Engineer: The target is acyl carrier protein from Sphingomonadaceae: MTPADRTRRILREHLGVDAEQLTDDAHLADDLGADSLDPVELALAVEDEFSITVTDDETAACTTVGDWIKLVEGRVG

The starting binder is a nanobody, numbered sequentially along its chain: QVKLQESGGGLVQPGESLTLSCAVSVRLSNISDLGWYRQAPGKQREMVASIDYDGSTIYLDSVKGRFTVSRDNTKNTVKLQMNSLKPEDTAIYYCNAIKYRRFGPRNYWGQGTQVTVSS

The predicted pose of the binder on its target:
Amino acid sequence: MTPADRTRRILREHLGVDAEQLTDDAHLADDLGADSLDPVELALAVEDEFSITVTDDETAACTTVGDWIKLVEGRVG
Amino acid sequence: QVKLQESGGGLVQPGESLTLSCAVSVRLSNISDLGWYRQAPGKQREMVASIDYDGSTIYLDSVKGRFTVSRDNTKNTVKLQMNSLKPEDTAIYYCNAIKYRRFGPRNYWGQGTQVTVSS
Repeated sequence: MTPADRTRRILREHLGVDAEQLTDDAHLADDLGADSLDPVELALAVEDEFSITVTDDETAACTTVGDWIKLVEGRVG
Repeated sequence: QVKLQESGGGLVQPGESLTLSCAVSVRLSNISDLGWYRQAPGKQREMVASIDYDGSTIYLDSVKGRFTVSRDNTKNTVKLQMNSLKPEDTAIYYCNAIKYRRFGPRNYWGQGTQVTVSS
């Protein structure tokens, strides 16, 4: 599976949404119901899945599904 | 954030009916359980009615046959039809959603709507 596909799986599982809701422009808070705990949990999940490190500033900048995918893709090459 | 907004509360006479409505900010297919709780002054919040993903309902014994909970997935709303209201039903009614996440359930609550049944 591509890093993008694996990132969407993490988002789906952690946010409890349907797979078709995970369009690149979907807003985690407004469209997918993410709350203030979700960025912390998602950061831990992507760090574990991809063996990478992300900062609080980087995760705070991720407001859409596409933002999270770009963050992961930039780190795994 | 799952956001819940109740409406439809008010003052009624015994034996009258009210319909409470709750607007939900996400698809109801994303929500495991939806329901209504109430809290009277000096009492603990109690579950009144719930409806799960499959449409199964649970009711507080004292409201069975009088109250009906329903969901409208097209309008992202949950309703509580309250018939044959009694003074004992006077309370603030709260909409509740439970969404299961990977690390356990998350509960979301509305601000509440007052229902007053005159004595």

Analyst: Any effect on binding described here, like every structure, is predicted by computation rather than measured.

Engineer: What does Arg27Tyr + Phe103His + Arg106Glu do to the binder?

Analyst: It ranks lower than the start, which remains the template. Binder Arg106 forms salt bridges with target Asp35, Asp38 and Glu41, so a glutamate there probably meets repulsion. The other changes replace Arg27, paired with target Glu20, and Phe103, resting against target His14 and Glu41. The design has no reliable pose, and no single change can be blamed.

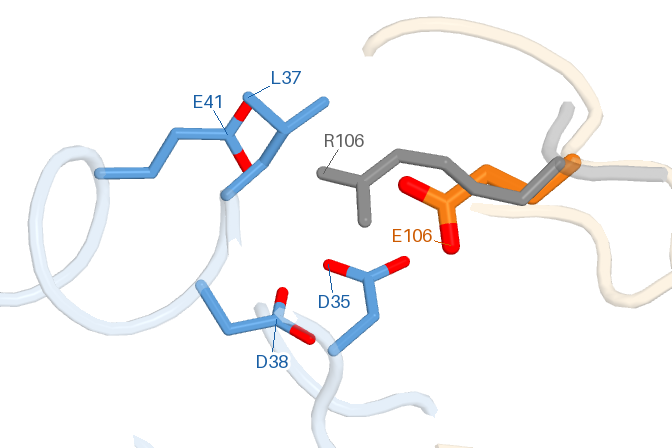
Arg106Glu laid onto the earlier pose, with the old side chain gray, the new one orange, and target Asp35, Leu37, Asp38 and Glu41 blue. The close-ups each come from a single predicted structure, whose polar contacts are dashed; the text counts only contacts that most of the models share.

Engineer: What about Ser32Asn + Arg102Lys?

Analyst: That is a predicted gain, and it becomes the template. Binder position 32 makes no steady contact before or after. Arg102 has a salt bridge to target Glu13 and a hydrogen bond to target His14, and the lysine keeps neither. Neighboring binder residues also lose packing against target His14 and Leu15, so the contacts don't explain the gain.

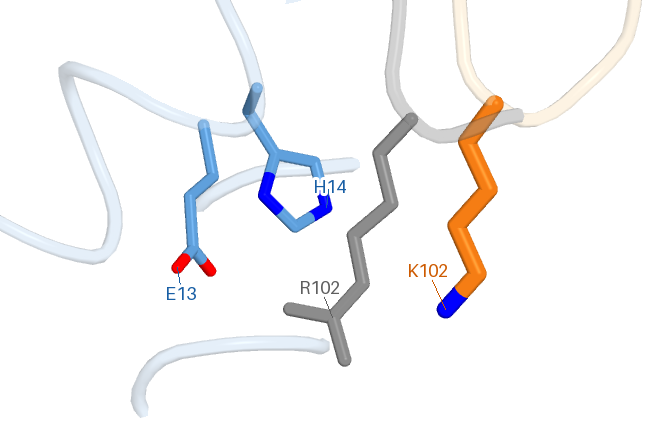
Arg102Lys with target Glu13 and His14.

Engineer: How does Arg106Trp + Tyr108Arg fare?

Analyst: It comes out far behind in the prediction, with no dependable placement. Tryptophan cannot reproduce binder Arg106's salt bridges, and Tyr108's hydroxyl, which suits a hydrogen bond to target Asp35, also goes. An arginine two positions along apparently doesn't compensate.

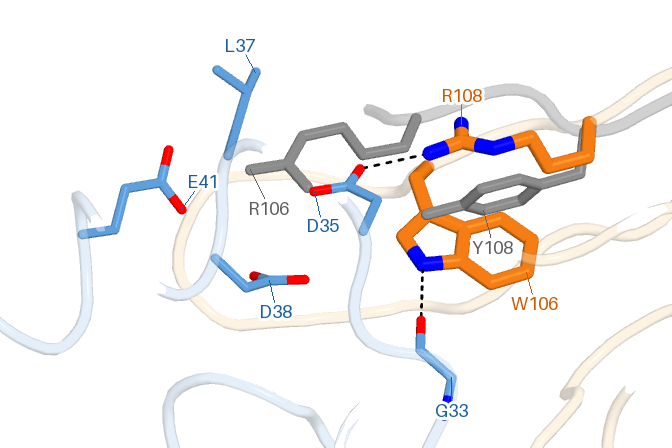
Arg106Trp + Tyr108Arg with target Asp35, Leu37, Asp38 and Glu41.

Engineer: And Phe103Thr alone?

Analyst: The predicted effect is positive, and the change is kept. Phenylalanine only rests against target Glu41, whereas threonine keeps that packing and adds a hydrogen bond. A small hydroxyl-bearing side chain plausibly suits the carboxylate better than an aromatic ring does.

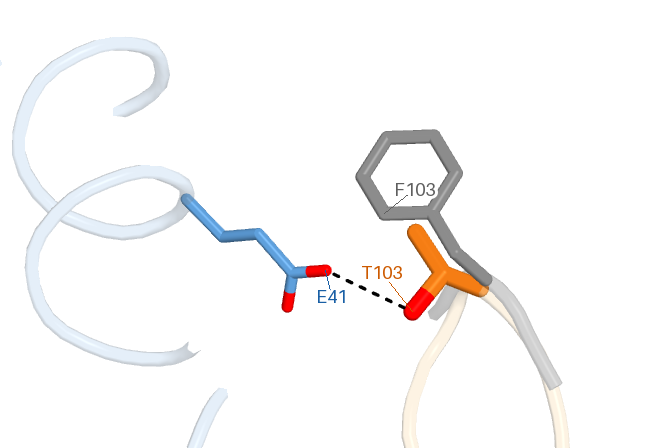
Phe103Thr with target Glu41.

Engineer: What happens with Asp52Thr + Ser56Asp + Lys102Trp + Thr103Gly?

Analyst: It is a predicted loss, so the template stands. Binder positions 52 and 56 have no steady target contact either way. The tryptophan settles against target His14, and contacts with target Leu15 appear, but glycine gives up the hold on target Glu41, and binder Arg106 stops packing against target Leu37. Those losses may outweigh the additions.

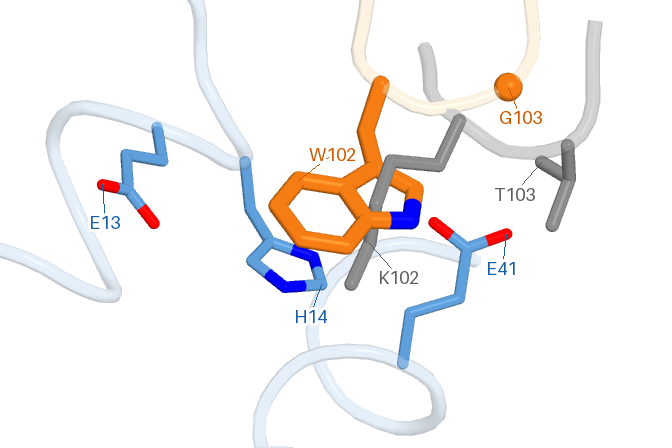
Lys102Trp + Thr103Gly with target Glu13, His14 and Glu41.

Engineer: Where does Arg27Tyr + Lys102Met + Thr103His + Arg106Phe land?

Analyst: It ranks far lower and cannot be placed with confidence. In the template, binder Arg27 pairs with target Asp18 and Glu20, Arg106 with the acidic cluster around target Asp38, and Thr103 with target Glu41. Stripping so much positive charge from a binder facing acidic residues is a likely cause.

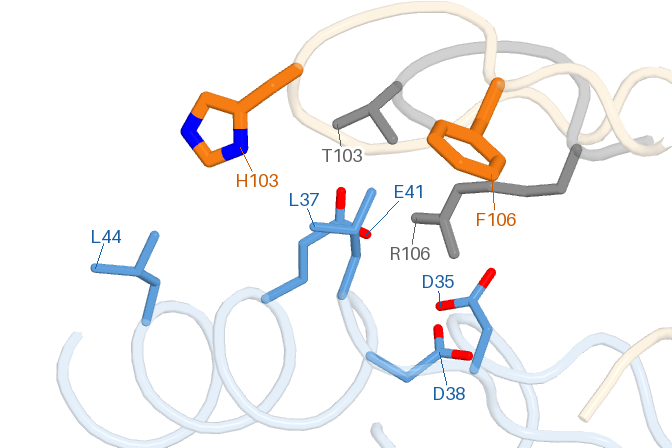
Thr103His + Arg106Phe with target Asp35, Leu37, Asp38 and Glu41.

Engineer: What of Val26Phe + Thr103Ile + Arg106Leu?

Analyst: The predicted loss is large, and the pose is uncertain. Binder Val26 only grazes target Asp31, Leu32 and Gly33. The other changes replace a hydroxyl and a positive charge with hydrocarbon, which probably leaves the target's carboxylates without partners.

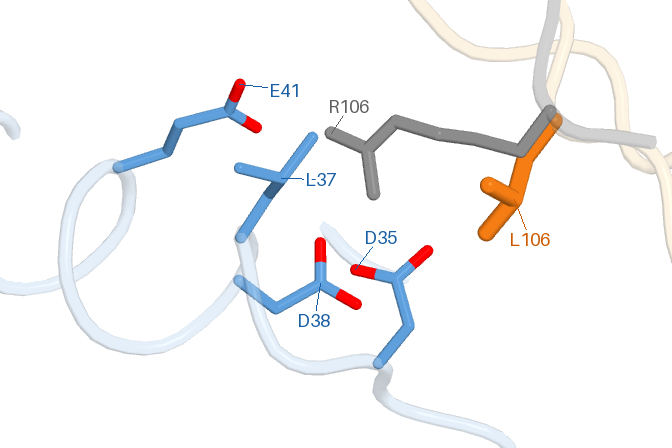
Arg106Leu laid onto the earlier pose, with target Asp35, Leu37, Asp38 and Glu41.

Engineer: How about Asn30Val + Tyr100Arg + Asn107Asp?

Analyst: This design comes out ahead in the prediction and becomes the template. Binder Asn30 lies against target Val17 and hydrogen-bonds to target Gln21. Valine trades that bond for packing against target Leu32 as well as Val17, a sensible match for a nonpolar patch. The new Arg100 only brushes the target, and position 107 still has no steady contact.

Elsewhere, binder Lys99 gains hydrogen bonds to the backbone of target Leu15 and Leu32, and binder Ser29 bonds to target Gln21. Binder Arg27 loses its salt bridges, and Gln1 its backbone bond to target Ala29. Valine may drive the gain, but no design isolates it.

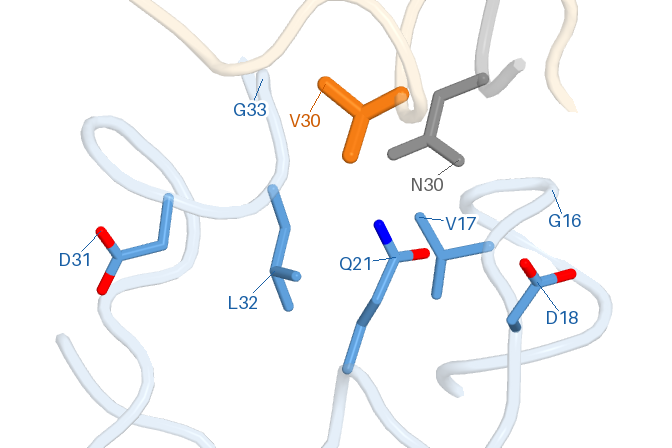
Asn30Val with target Val17, Gln21 and Leu32.

Engineer: What does Arg100Ile + Arg101Tyr give?

Analyst: A strongly negative predicted effect, without a trustworthy pose. Binder Arg100 is peripheral, but Arg101 forms salt bridges with target Asp35 and Asp38, bonds to the backbone of target Gly33 and leans on target His14. Tyrosine lacks the charge for that role, making it the likelier cause.

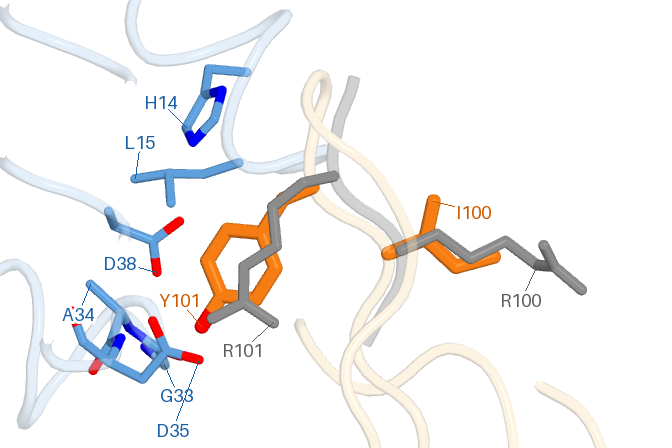
Arg100Ile + Arg101Tyr laid onto the earlier pose, with target His14, Gly33, Asp35 and Asp38.

Engineer: And Ser29Asn + Lys99Met + Arg106Leu?

Analyst: It falls far behind in the prediction, and no clear pose emerges. Methionine cannot donate binder Lys99's hydrogen bonds to the target backbone, and leucine cannot form Arg106's salt bridges. Ser29's bond to target Gln21 may suffer too, so the causes cannot be separated.

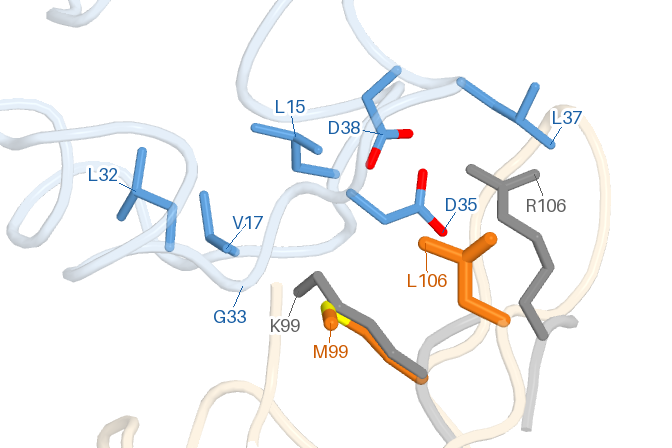
Lys99Met + Arg106Leu laid onto the earlier pose, with target Leu15, Leu32, Asp35 and Asp38.

Engineer: How does Arg27Tyr + Val30Leu + Arg101Tyr compare?

Analyst: It ranks far lower, with its placement unresolved. Binder Arg27 hardly reaches the target in this template, while leucine could crowd the spot beside target Val17 and Leu32. Arg101Tyr recurs with different companions, which strengthens the suspicion that the arginine's salt bridges matter.

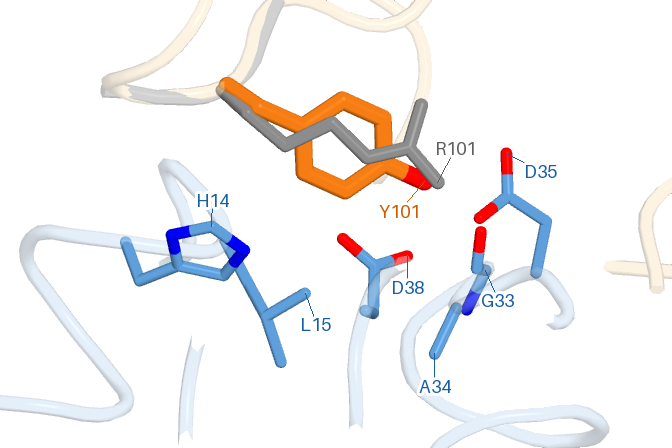
Arg101Tyr laid onto the earlier pose, with target His14, Gly33, Asp35 and Asp38.

Engineer: What about Lys99Leu by itself?

Analyst: That change alone brings a large predicted loss and leaves no reliable pose. Lysine hydrogen-bonds to the backbone of target Leu15 and Leu32 while lying against target Leu15 and Gly33. Leucine is shorter and has no side-chain donor, suggesting that this site needs a long reach with a polar tip.

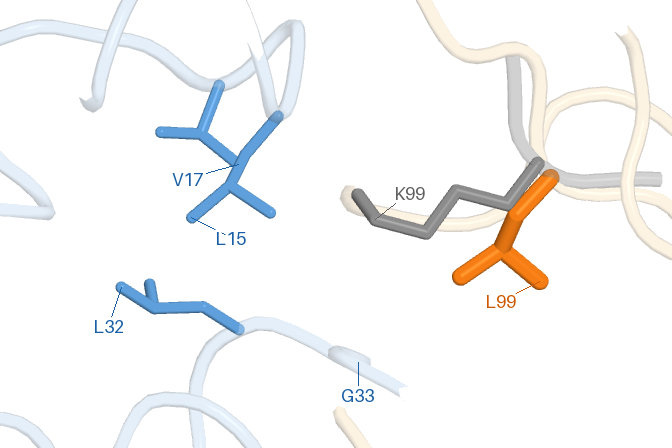
Lys99Leu with target Leu15, Val17, Leu32 and Gly33.

Engineer: What comes of Ser29Thr + Arg101Leu + Lys102Arg?

Analyst: The predicted effect is strongly negative, and the pose is unsettled. In this template, binder Lys102 does have a salt bridge to target Glu13 and a backbone bond to target His14. Arginine keeps its charge, just as threonine keeps Ser29's hydroxyl. Arg101Leu removes a partner of target Asp35 and Asp38, so it is the main suspect.

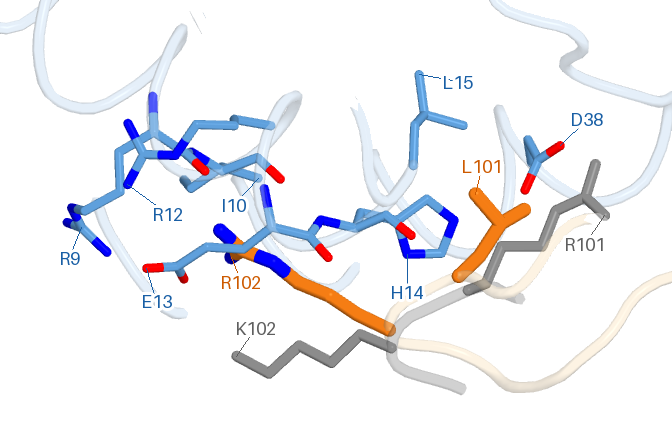
Arg101Leu + Lys102Arg laid onto the earlier pose, with target Glu13, His14 and Asp38.

Engineer: And Arg27Lys + Ser56Asp + Ile58Asn + Ile98Glu?

Analyst: It ranks higher, and all these changes enter the template. Binder Arg27 only skims target Gln21 and Asp31, and lysine makes no lasting contact. The other positions have none before or after, so the contacts offer no explanation.

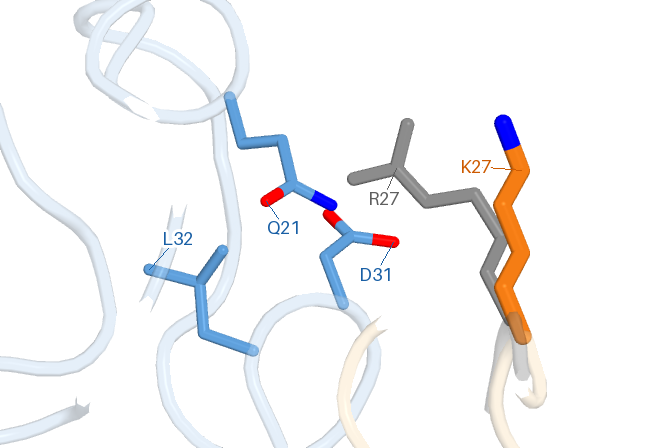
Arg27Lys with target Gln21, Asp31 and Leu32.

Engineer: How does Arg100Trp + Thr103His do?

Analyst: It comes out far behind in the prediction. Tryptophan, like the arginine before it, merely brushes the target near Leu15. Histidine only grazes target His14 and Glu41, giving up threonine's hydrogen bond and packing. Binder Arg101 loses its packing against target His14, Lys102 its backbone bond there, and Arg106 its contact with target Leu37. A regained bond from binder Gln1 to target Ala29 and new packing by Lys102 apparently don't compensate.

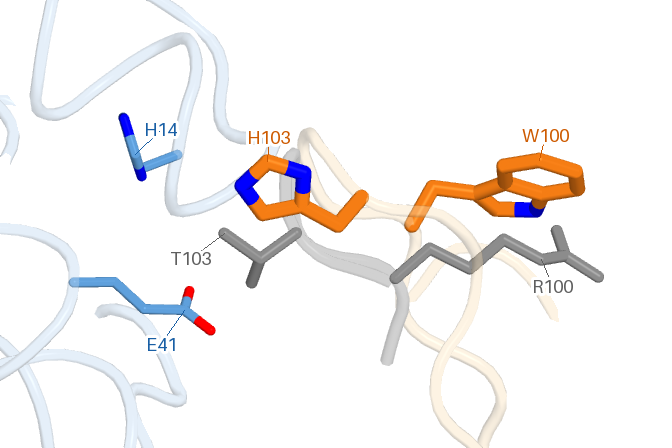
Arg100Trp + Thr103His with target His14 and Glu41.

Engineer: What is the effect of Val26Ser + Arg106Lys + Tyr108Phe?

Analyst: A large predicted loss, with no convincing placement. Binder Val26 is marginal to the interface. Lysine keeps Arg106's charge but lacks the broad guanidinium group that can span neighboring carboxylates, and phenylalanine lacks Tyr108's hydroxyl for target Asp35. Either conservative swap could be costly.

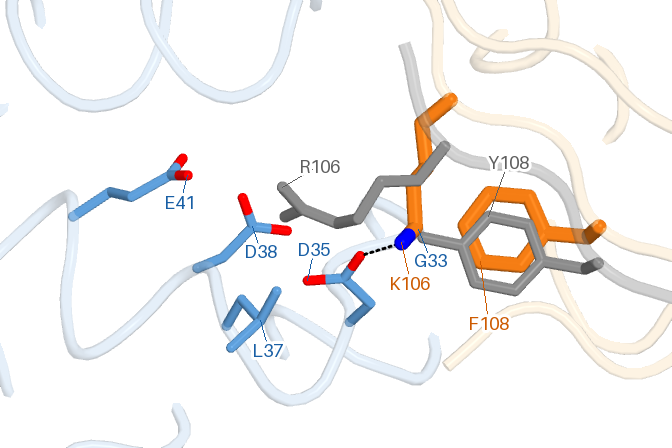
Arg106Lys + Tyr108Phe with target Asp35, Leu37, Asp38 and Glu41.

Engineer: What about Lys99Leu + Arg101Gln + Lys102His?

Analyst: The design ranks far lower and has no dependable pose. It removes the binder's charged groups facing the target backbone at Leu15 and Leu32, and target Asp35, Asp38 and Glu13. Lys99Leu is already damaging alone, so this says little about the other changes.

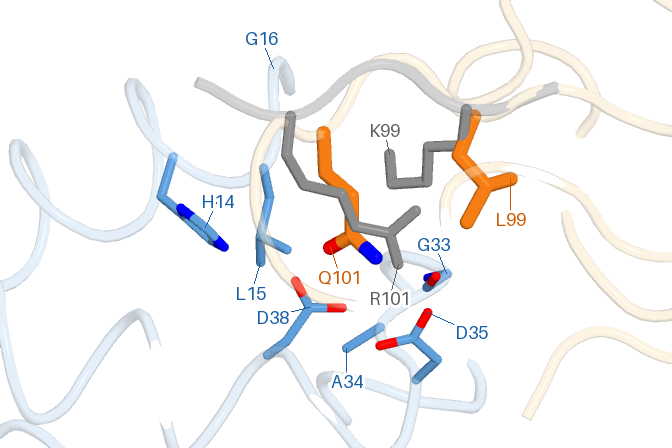
Lys99Leu + Arg101Gln laid onto the earlier pose, with target Leu15, Gly33, Asp35 and Asp38.

Engineer: And Tyr108Asn?

Analyst: Its predicted effect is strongly negative, and the binder cannot be placed reliably. Tyrosine both hydrogen-bonds to target Asp35 and rests against it. Asparagine can donate hydrogen bonds too, but probably lacks the reach and the packing surface.

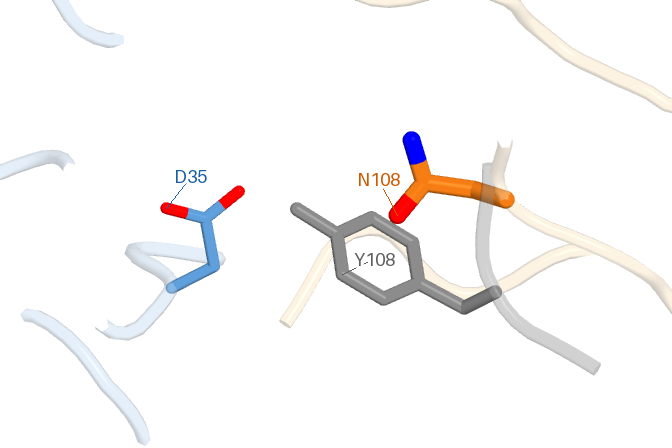
Tyr108Asn with target Asp35.

Engineer: Which design is best overall?

Analyst: The template carrying Arg27Lys + Asn30Val + Ser32Asn + Ser56Asp + Ile58Asn + Ile98Glu + Tyr100Arg + Arg102Lys + Phe103Thr + Asn107Asp. It ranks far higher than the start, and its predicted interface is moderately confident.

Its sequence is: QVKLQESGGGLVQPGESLTLSCAVSVKLSVINDLGWYRQAPGKQREMVASIDYDGDTNYLDSVKGRFTVSRDNTKNTVKLQMNSLKPEDTAIYYCNAEKRRKTGPRDYWGQGTQVTVSS

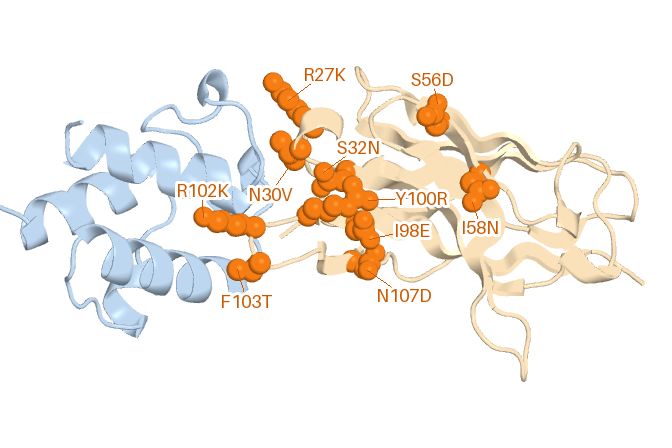
The final complex, with the target pale blue, the binder pale orange and side chains that differ from the start as orange spheres.

Engineer: So what does this target want from a binder?

Analyst: The predictions favor a CDR3 loop that brings positive charges and hydrogen-bond donors to an acidic surface. Binder Arg101 and Arg106 together cover target Asp35, Asp38 and Glu41. Every design replacing either ranks lower, though neither is ever changed alone.

Single changes give the clearest evidence. They favor lysine at binder position 99, reaching the target backbone at Leu15 and Leu32; a small hydroxyl-bearing threonine at 103, beside target Glu41; and tyrosine at 108, offering both ring and hydroxyl to target Asp35. With less certainty, a compact nonpolar residue at binder position 30 suits target Val17 and Leu32, and lysine at 102 suits target Glu13. Binder Gln1 and Val2 add contacts along the target loop from Gly33 to Asp35.

The predictions argue against trading the charges at binder positions 99, 101 and 106 for hydrophobic or aromatic groups, placing an acid against the target's acidic cluster, or shortening Tyr108. Designs that replace Thr103 with something bulkier or with glycine also fall behind. Added acids appear tolerable where the binder makes no steady target contact, as at 56, 98 and 107.